Mutating a minibinder against a Streptomyces YjbH domain-containing protein

The surface covered by the binder consisted of several strands, the start of the chain, part of a helix and a largely hydrophobic tail. It belonged to a YjbH domain-containing protein from Streptomyces, possibly represented here by a single domain. The binder, 79 residues long, met it with two helices.

Target sequence: MYLVHIHLRSPANGEALTRDIAAVVMAAGLEAGLEHVTVHTGGIPCPVIGIYVRAATLRAAEALAKEIWSRASATDRRLSRWVPLRIEVPLLVPPEWLT

Starting binder sequence: MKKEEFEKYLDDYLESFFEEFKSIIKKDGKDALKEVVETVINNINAASERKGKSPAPFVFEDDDEEAEFIIEKLKKILQ

Here is the predicted structure of the unmutated complex.
């Protein structure tokens, strides 16, 4: 299982991301192996949705998260106004790896 | 990576996502602990896929030892 973060840009009207969006995302991912959804509405600089998916590889997990977001945003017009800036497994890379 | 360096990396990783992991374990109980441990292992190993390095494989000889180590740290954090 992988945790994938969807980093969102809010609409210009200042609309807040609500907790009921988690249910829309969960429904969109049931057949794709989505196990848990978390919503982080206070994120800086942007809100984050945490998606816990069963996948064999990093690439498969990120591809599933992209598919789930596409499906959820097509189902609910509130989500279509939110722009996904990044959809990726959150990494904490030790500084020594960067050299 | 030396064992002490990995322990600090793991502590930093768990601290960064603590509230998220805690909410899942509280919501879904003990079965969710196994899922969180699996997620932590897989997400840490994702760094190796992306950078061509591994934070973990040279510290533990098998996955059960790594999983038990992470379980004990999560239990301490949840207290």
């Amino acid at each position: 299982m992988y945790l994938v973060h969807i980093h969102l840009r809010s609409p210009a009207n200042g609309e807040a991301l609500t907790r009921d969006i988690a249910a829309v995302v969960m429904a969109a991912g049931l057949e794709a192996g989505l196990e848990h959804v978390t919503v982080h509405t206070g994120g800086i600089p942007c809100p984050v949705i945490g998606i816990y998916v069963r996948a064999a590889t990093l690439r498969a997990a990120e591809a599933l998260a992209k598919e789930i977001w596409s499906r959820a945003s097509a189902t609910d017009r509130r989500l279509s106004r939110w722009v996904p800036l990044r959809i990726e497994v959150p990494l904490l890379v030790p500084p020594e790896w960067l050299t | 990576m030396k064992k002490e360096e990995f322990e600090k990396y793991l502590d930093d990783y768990l601290e960064s996502f603590f509230e998220e992991f805690k909410s899942i374990i509280k919501k879904d109980g003990k079965d969710a602990l196994k899922e969180v441990v699996e997620t932590v292992i897989n997400n840490i190993n994702a760094a190796s896929e992306r950078k061509g390095k591994s934070p973990a494989p040279f510290v533990f000889e098998d996955d059960d030892e790594e999983a038990e180590f992470i379980i004990e740290k999560l239990k301490k954090i949840l207290q």

All structures and binding effects were computed rather than measured, and they may be mistaken. Each variant was built on the best design so far, called the reference, and compared with it. Mutations were carried forward only when a variant became the new reference. Residues belong to the binder unless marked as the target's.

Making Asp28→Ser, Asn42→Glu and Arg50→Tyr together was predicted to compromise binding. In the second helix, Asn42 had hydrogen-bonded to the backbone of target Met1, and Arg50 had formed salt bridges with target Glu62 and Glu88. Asp28 had no lasting contact. The variant could not be placed reliably, so the loss of those polar links was only a possible cause.

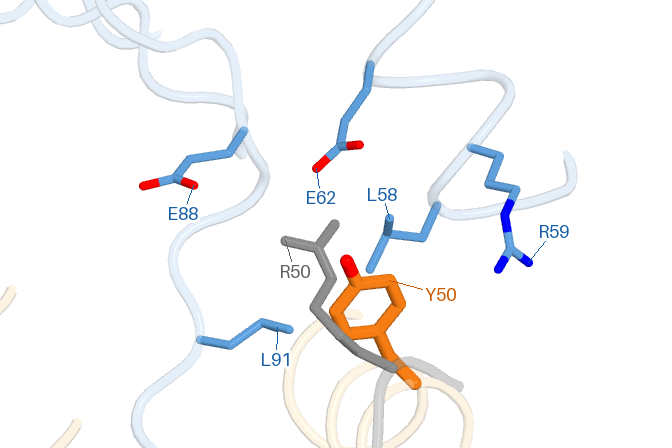
Arg50→Tyr with target Leu58, Glu62, Glu88 and Leu91, showing the old side chain in gray, the new in orange and target residues in blue. Only one of the repeated predictions is pictured each time, with dashes for its possible hydrogen bonds; the text follows the consensus of the predictions, so the two can differ.

The modelled effect of Glu5→Gln with Lys8→Phe was an improvement, and this variant became the reference. Early in the first helix, Glu5 had sat near target Glu96, whereas neutral Gln5 grazed target Trp97. Relief of repulsion between the acids may have helped. Position 8 made no steady contact with either side chain, leaving its contribution unclear.

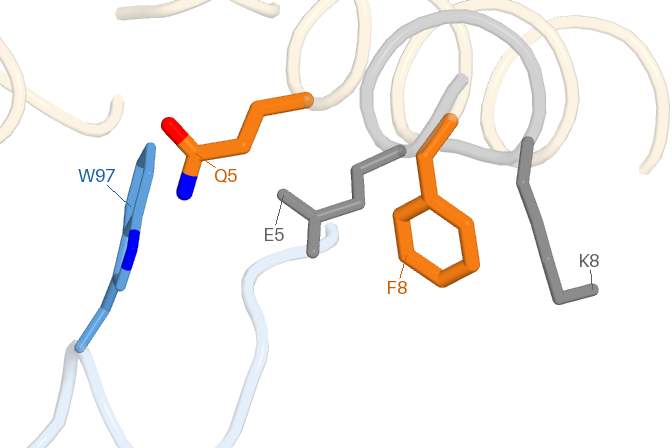
Glu5→Gln and Lys8→Phe with target Trp97.

Glu35→Met was classed as affinity-enhancing in the prediction and was kept. The glutamate had a hydrogen bond to target His36 and a salt bridge with target Arg54, but lay close to the target's own Glu35. Methionine rested against target Met1, His36 and Tyr52. Removing a like charge and adding flexible nonpolar surface apparently outweighed the lost polar bonds.

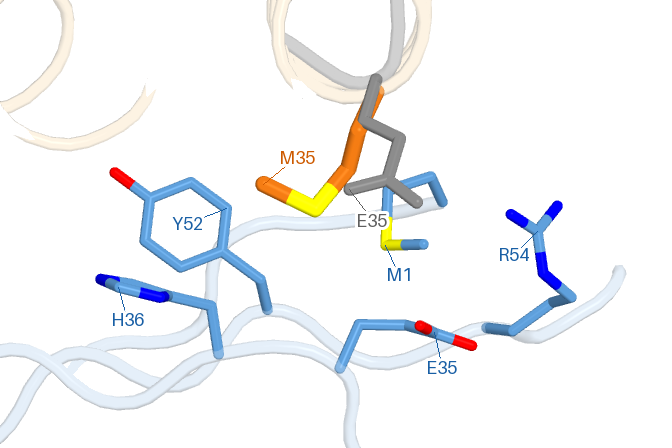
Glu35→Met with target Met1, Glu35, His36, Tyr52 and Arg54.

Following Phe17→Val, Ala46→Val and Arg50→Lys, the binder was expected to bind far less tightly. Phe17 had covered target Leu3, His5 and Pro90, Ala46 had touched target Leu58, and Arg50 had paired with target Glu62. Both helices changed at once, and without a dependable model of the complex, no single mutation could be blamed.

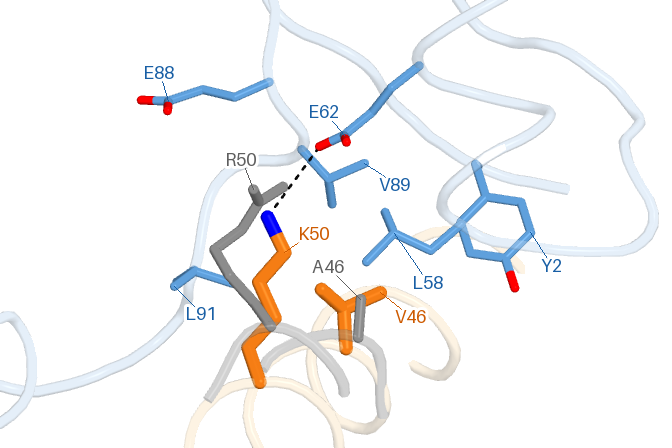
Arg50→Lys and Ala46→Val with target Tyr2, Leu58, Glu62 and Leu91.

The variant with Glu20→Asp, Ile24→Phe and Ala46→Val gained predicted affinity and became the reference. Glu20 had hydrogen-bonded to target Thr38, His40 and Tyr52. The shorter Asp20 bonded to target His5 and His40, while Ser23 picked up target His36 and Thr38. Phe24 kept isoleucine's contacts with target His36 and Tyr52 and added a backbone hydrogen bond to that histidine. Val46 reached beyond target Leu58 to target Tyr2, Val89 and Leu91. The rearranged polar network, the fuller packing or both could have explained the gain.

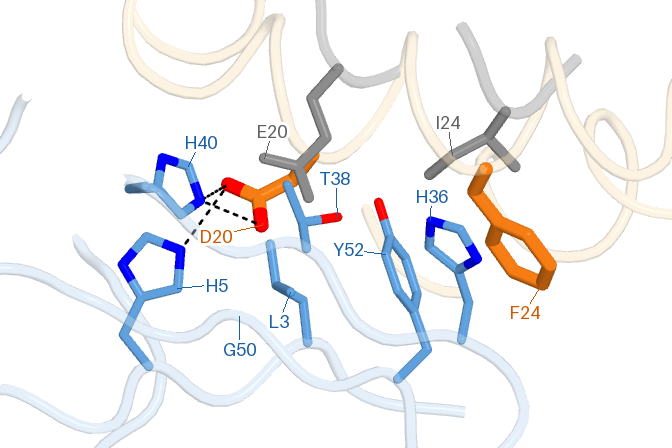
Glu20→Asp and Ile24→Phe with target His5, His36, Thr38, His40 and Tyr52.

Gln5→Glu, Lys27→Ser and Thr39→Ala, set against the reference, gave a predicted tie and were not kept. Position 5 lost contact with target Trp97, and Ser27 only brushed target His36, where lysine had packed. Ala39 exchanged target Leu3 for target Met1. Restoring Glu5 had no evident cost, though the other mutations could have masked one.

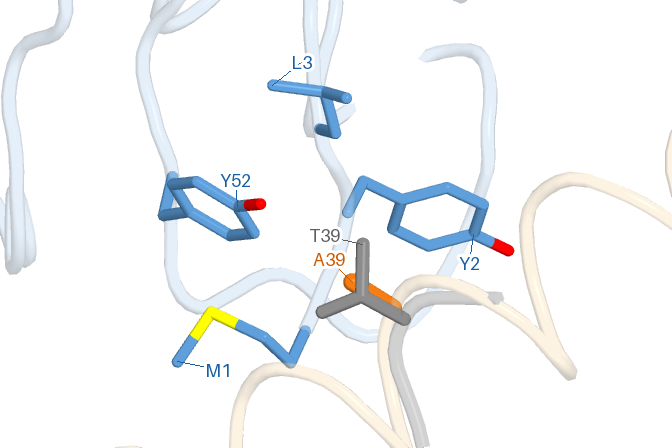
Thr39→Ala with target Met1, Tyr2, Leu3 and Tyr52.

Introducing Met1→Glu, Asp20→Trp and Val46→Tyr was predicted to compromise binding severely. No trustworthy bound arrangement emerged. Tryptophan probably could not reproduce the bonds from Asp20 to target His5 and His40, and tyrosine may have crowded the site that valine had filled. Glu1 also put a charge where methionine had touched target Trp97 and Leu98.

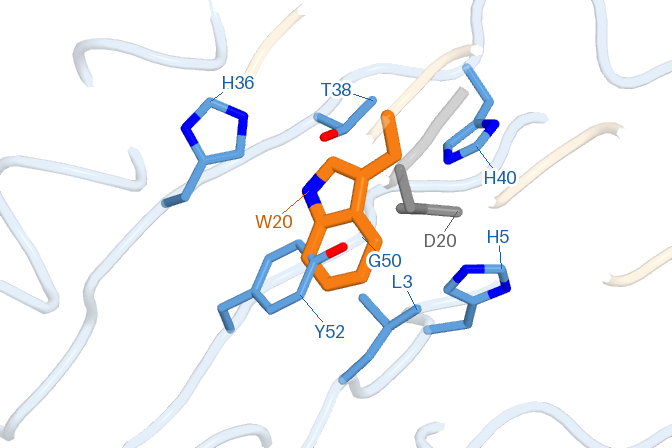
Asp20→Trp, laid onto the earlier design's pose, with target Leu3, His5, His40 and Tyr52.

The computed effect of Phe21→Trp, Val46→Leu and Arg50→Leu was a large reduction in binding. The binder shifted, and Asp20 lost its bond to target His5. Trp21 made no steady contact, Leu46 lost target Tyr2 and Val89, and Leu50 could not pair with target Glu62. Although larger than valine, leucine at 46 reached less of the hydrophobic patch in this variant.

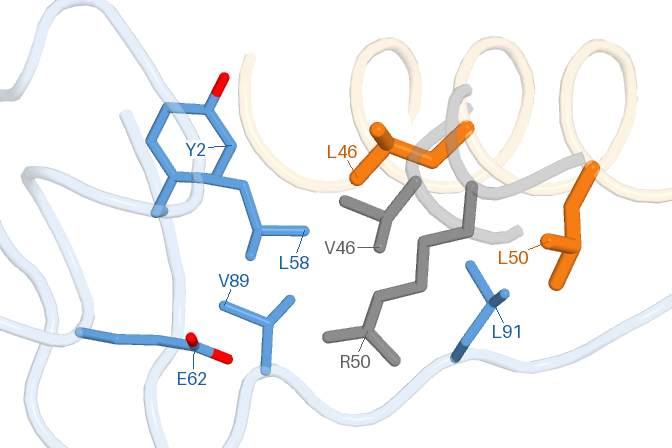
Val46→Leu and Arg50→Leu with target Tyr2, Leu58, Glu62, Val89 and Leu91.

Tyr9→Val, Glu19→Tyr and Asn42→Ile were together predicted to be strongly affinity-lowering. Tyr9 had spread across Leu92, Pro95, Trp97 and Leu98 in the target's tail, a span valine was unlikely to cover. Isoleucine lacked an amide to bond with the backbone of target Met1, while Glu19 had made only glancing contacts. The variant's placement was uncertain, so these explanations remained tentative.

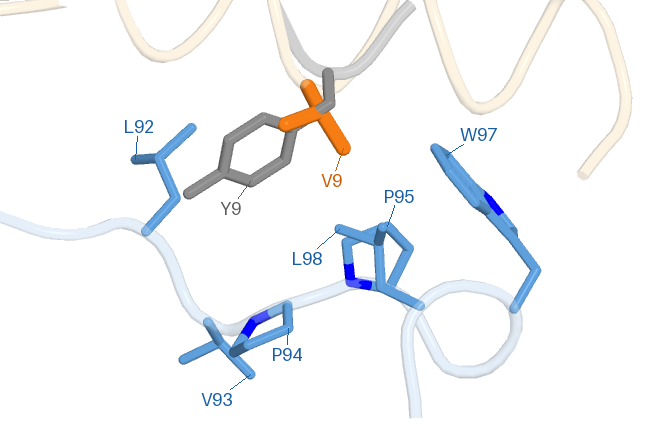
Tyr9→Val, laid onto the earlier design's pose, with target Leu92, Pro95, Trp97 and Leu98.

After Phe21→Ile, Met35→Leu and Ala56→Gly, the binder was expected to hold the target much less tightly. Met35 had lain against target Met1 and Glu35, where branched leucine may have fitted poorly. Phe21 had bonded to target Tyr52 through its backbone, and Ala56 sat in a loop without steady target contact. With no reliable complex, the cause stayed unresolved.

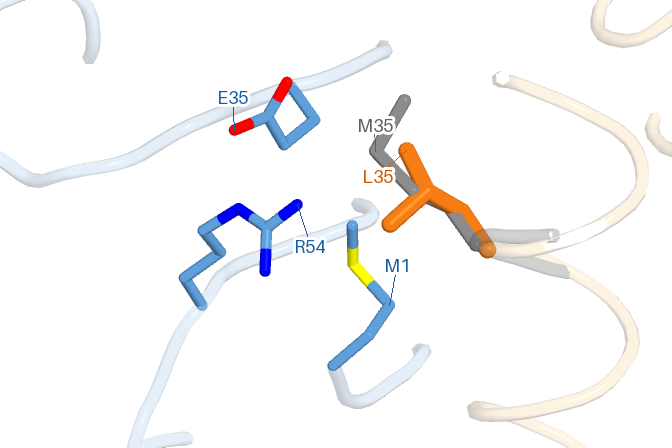
Met35→Leu with target Met1, Glu35 and Arg54.

The variant with Asp20→Phe, Phe24→Leu and Arg50→Ala lost much of its predicted affinity and had no convincing placement. It removed the carboxylate facing target His5 and His40, the ring against target His36 and Tyr52, and the charge paired with target Glu62. Any of these losses could have mattered.

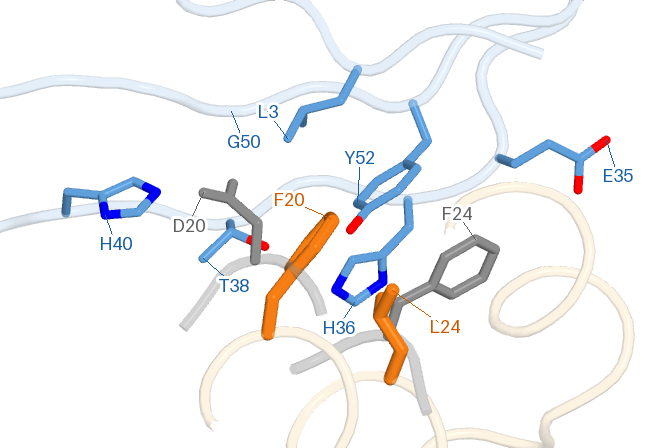
Asp20→Phe and Phe24→Leu, laid onto the earlier design's pose, with target His36, His40 and Tyr52.

Comparing Thr39→Ala, Arg50→Lys and Lys51→Asn with the reference gave the predicted advantage to the variant, which replaced it. Ala39 again sat against target Met1, Tyr2 and Tyr52. Lys50 touched target Leu91 without arginine's salt bridge, and Asn51 lost lysine's faint contact with the target's tail. The contacts did not explain the gain, but suggested that the bridge to target Glu62 was dispensable.

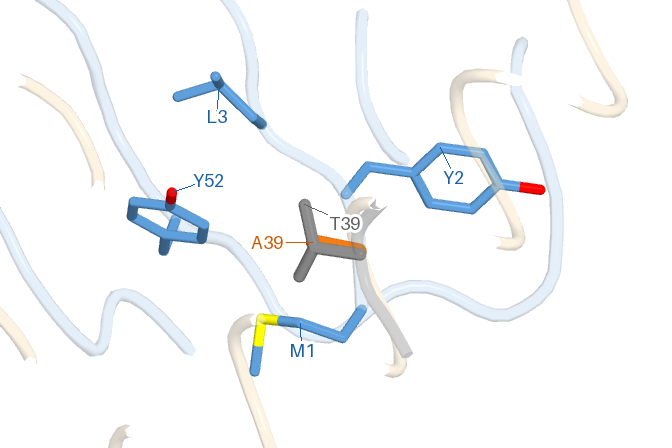
Thr39→Ala with target Met1, Tyr2, Leu3 and Tyr52.

Making Asp20→Thr and Ser23→Leu was predicted to weaken binding greatly. The original pair had hydrogen-bonded to target His5, His36, Thr38 and His40. Afterwards the binder moved, with Thr20 resting on target His36 and Leu23 finding no steady partner. Dismantling this polar network probably cost the first helix its alignment on the strands.

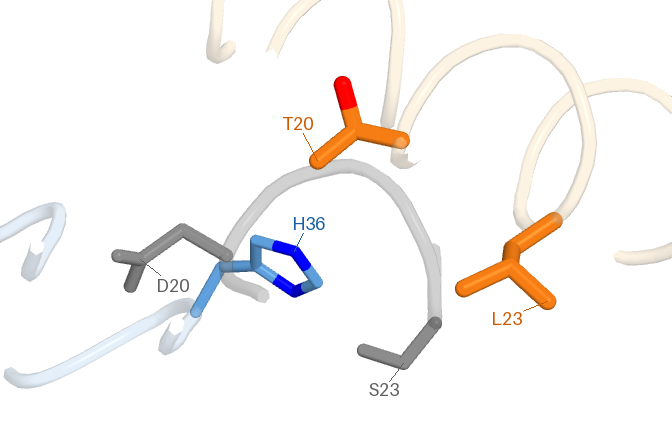
Asp20→Thr and Ser23→Leu with target His36, the old binder laid onto the new pose.

The modelled effect of Ser48→Ala alone was a reduction in binding. Serine had made no steady target contact, whereas alanine grazed target Trp97 and contacts appeared elsewhere, including a bond from Tyr9 to the backbone of target Leu92. These changes did not explain the loss, a reminder that added contacts need not mean a better design.

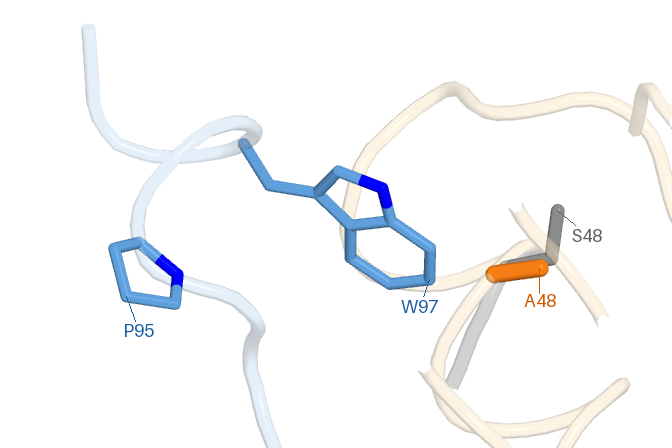
Ser48→Ala with target Pro95 and Trp97.

Glu38→Arg with Ala39→Ser was predicted to be affinity-preserving, so the reference stood. Position 38 loosened its contact with target Met1, and position 39 lost target Tyr52. Meanwhile Glu19 gained hydrogen bonds to target Thr41, so the gains and losses may have balanced.

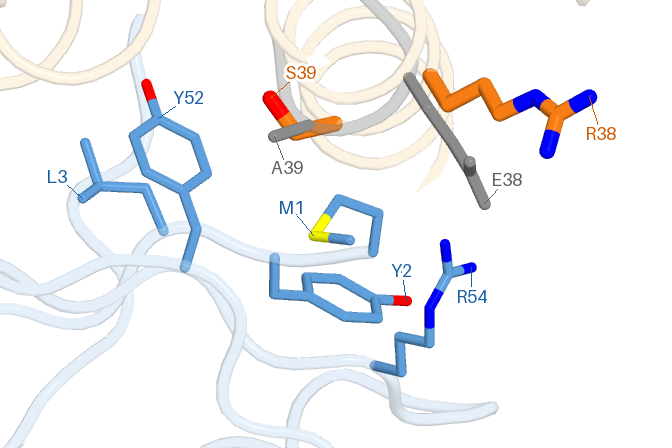
Ala39→Ser and Glu38→Arg with target Met1, Tyr2, Tyr52 and Arg54.

Following Ser16→Glu, Phe17→Val and Phe21→Ile, the binder was expected to bind more tightly, and the mutations were kept. Val17 retained only target Leu3, while Glu16 brushed target His5 and Pro90, which Phe17 had covered. Position 21 still just reached target Tyr52. Elsewhere, Tyr9 gained target Trp97, Tyr13 gained target Pro90, and Glu19 bonded to the backbone of target Thr41, though Asp20 and Val46 lost some packing. Smaller side chains may have let the first helix settle differently.

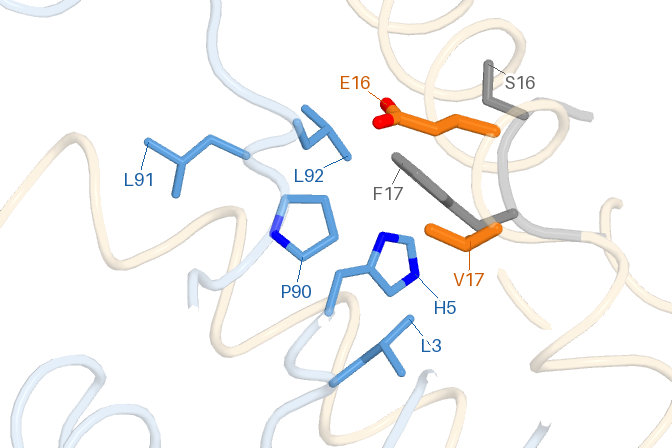
Phe17→Val and Ser16→Glu with target Leu3, His5 and Pro90.

That variant was the best overall, with a confidently modelled interface and far better predicted binding than the start. It carried Glu5→Gln, Lys8→Phe, Ser16→Glu, Phe17→Val, Glu20→Asp, Phe21→Ile, Ile24→Phe, Glu35→Met, Thr39→Ala, Ala46→Val, Arg50→Lys and Lys51→Asn. Val17, Val46 and Lys50 had fared very poorly together in an earlier background, so their value apparently depended on the surrounding sequence.

Final binder sequence: MKKEQFEFYLDDYLEEVFEDIKSFIKKDGKDALKMVVEAVINNINVASEKNGKSPAPFVFEDDDEEAEFIIEKLKKILQ

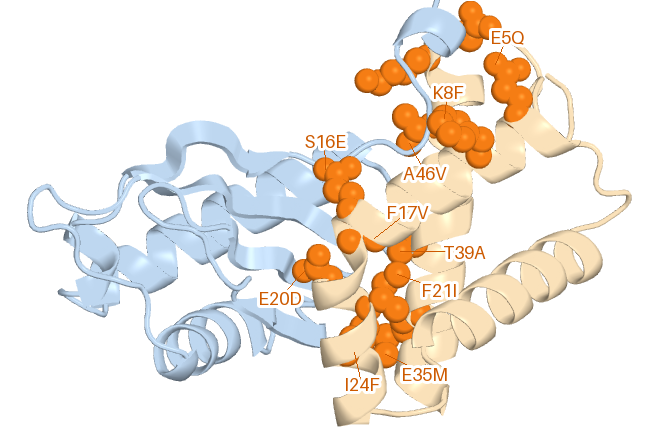
The final complex, with the target in pale blue, the binder in pale orange and side chains that differ from the start as orange spheres.

Against this target, the predictions favored short polar side chains facing the strands, with Asp20 bonding to target His5 and His40, and Ser23 to target His36 and Thr38. Beside them, the preferred designs had aromatic Phe24 over target His36 and Tyr52, and uncharged Met35 near target Glu35, the only gain traced to a single mutation. The rings of Tyr9 and Tyr13 covered the target's hydrophobic tail. Along the second helix, small Ala39 fitted against the start of the target chain, Asn42 and Asn43 bonded to target backbone, and compact Val46 met target Leu58.

The predictions disfavored alanine at 48 and, though only in combined mutations, aromatic residues or threonine at 20, leucine at 23, valine at 9, replacement of Asn42, side chains larger than valine at 46, and uncharged residues at 50. Overall, they favored preserving the central hydrogen bonds and surrounding them with nonpolar side chains sized to fit.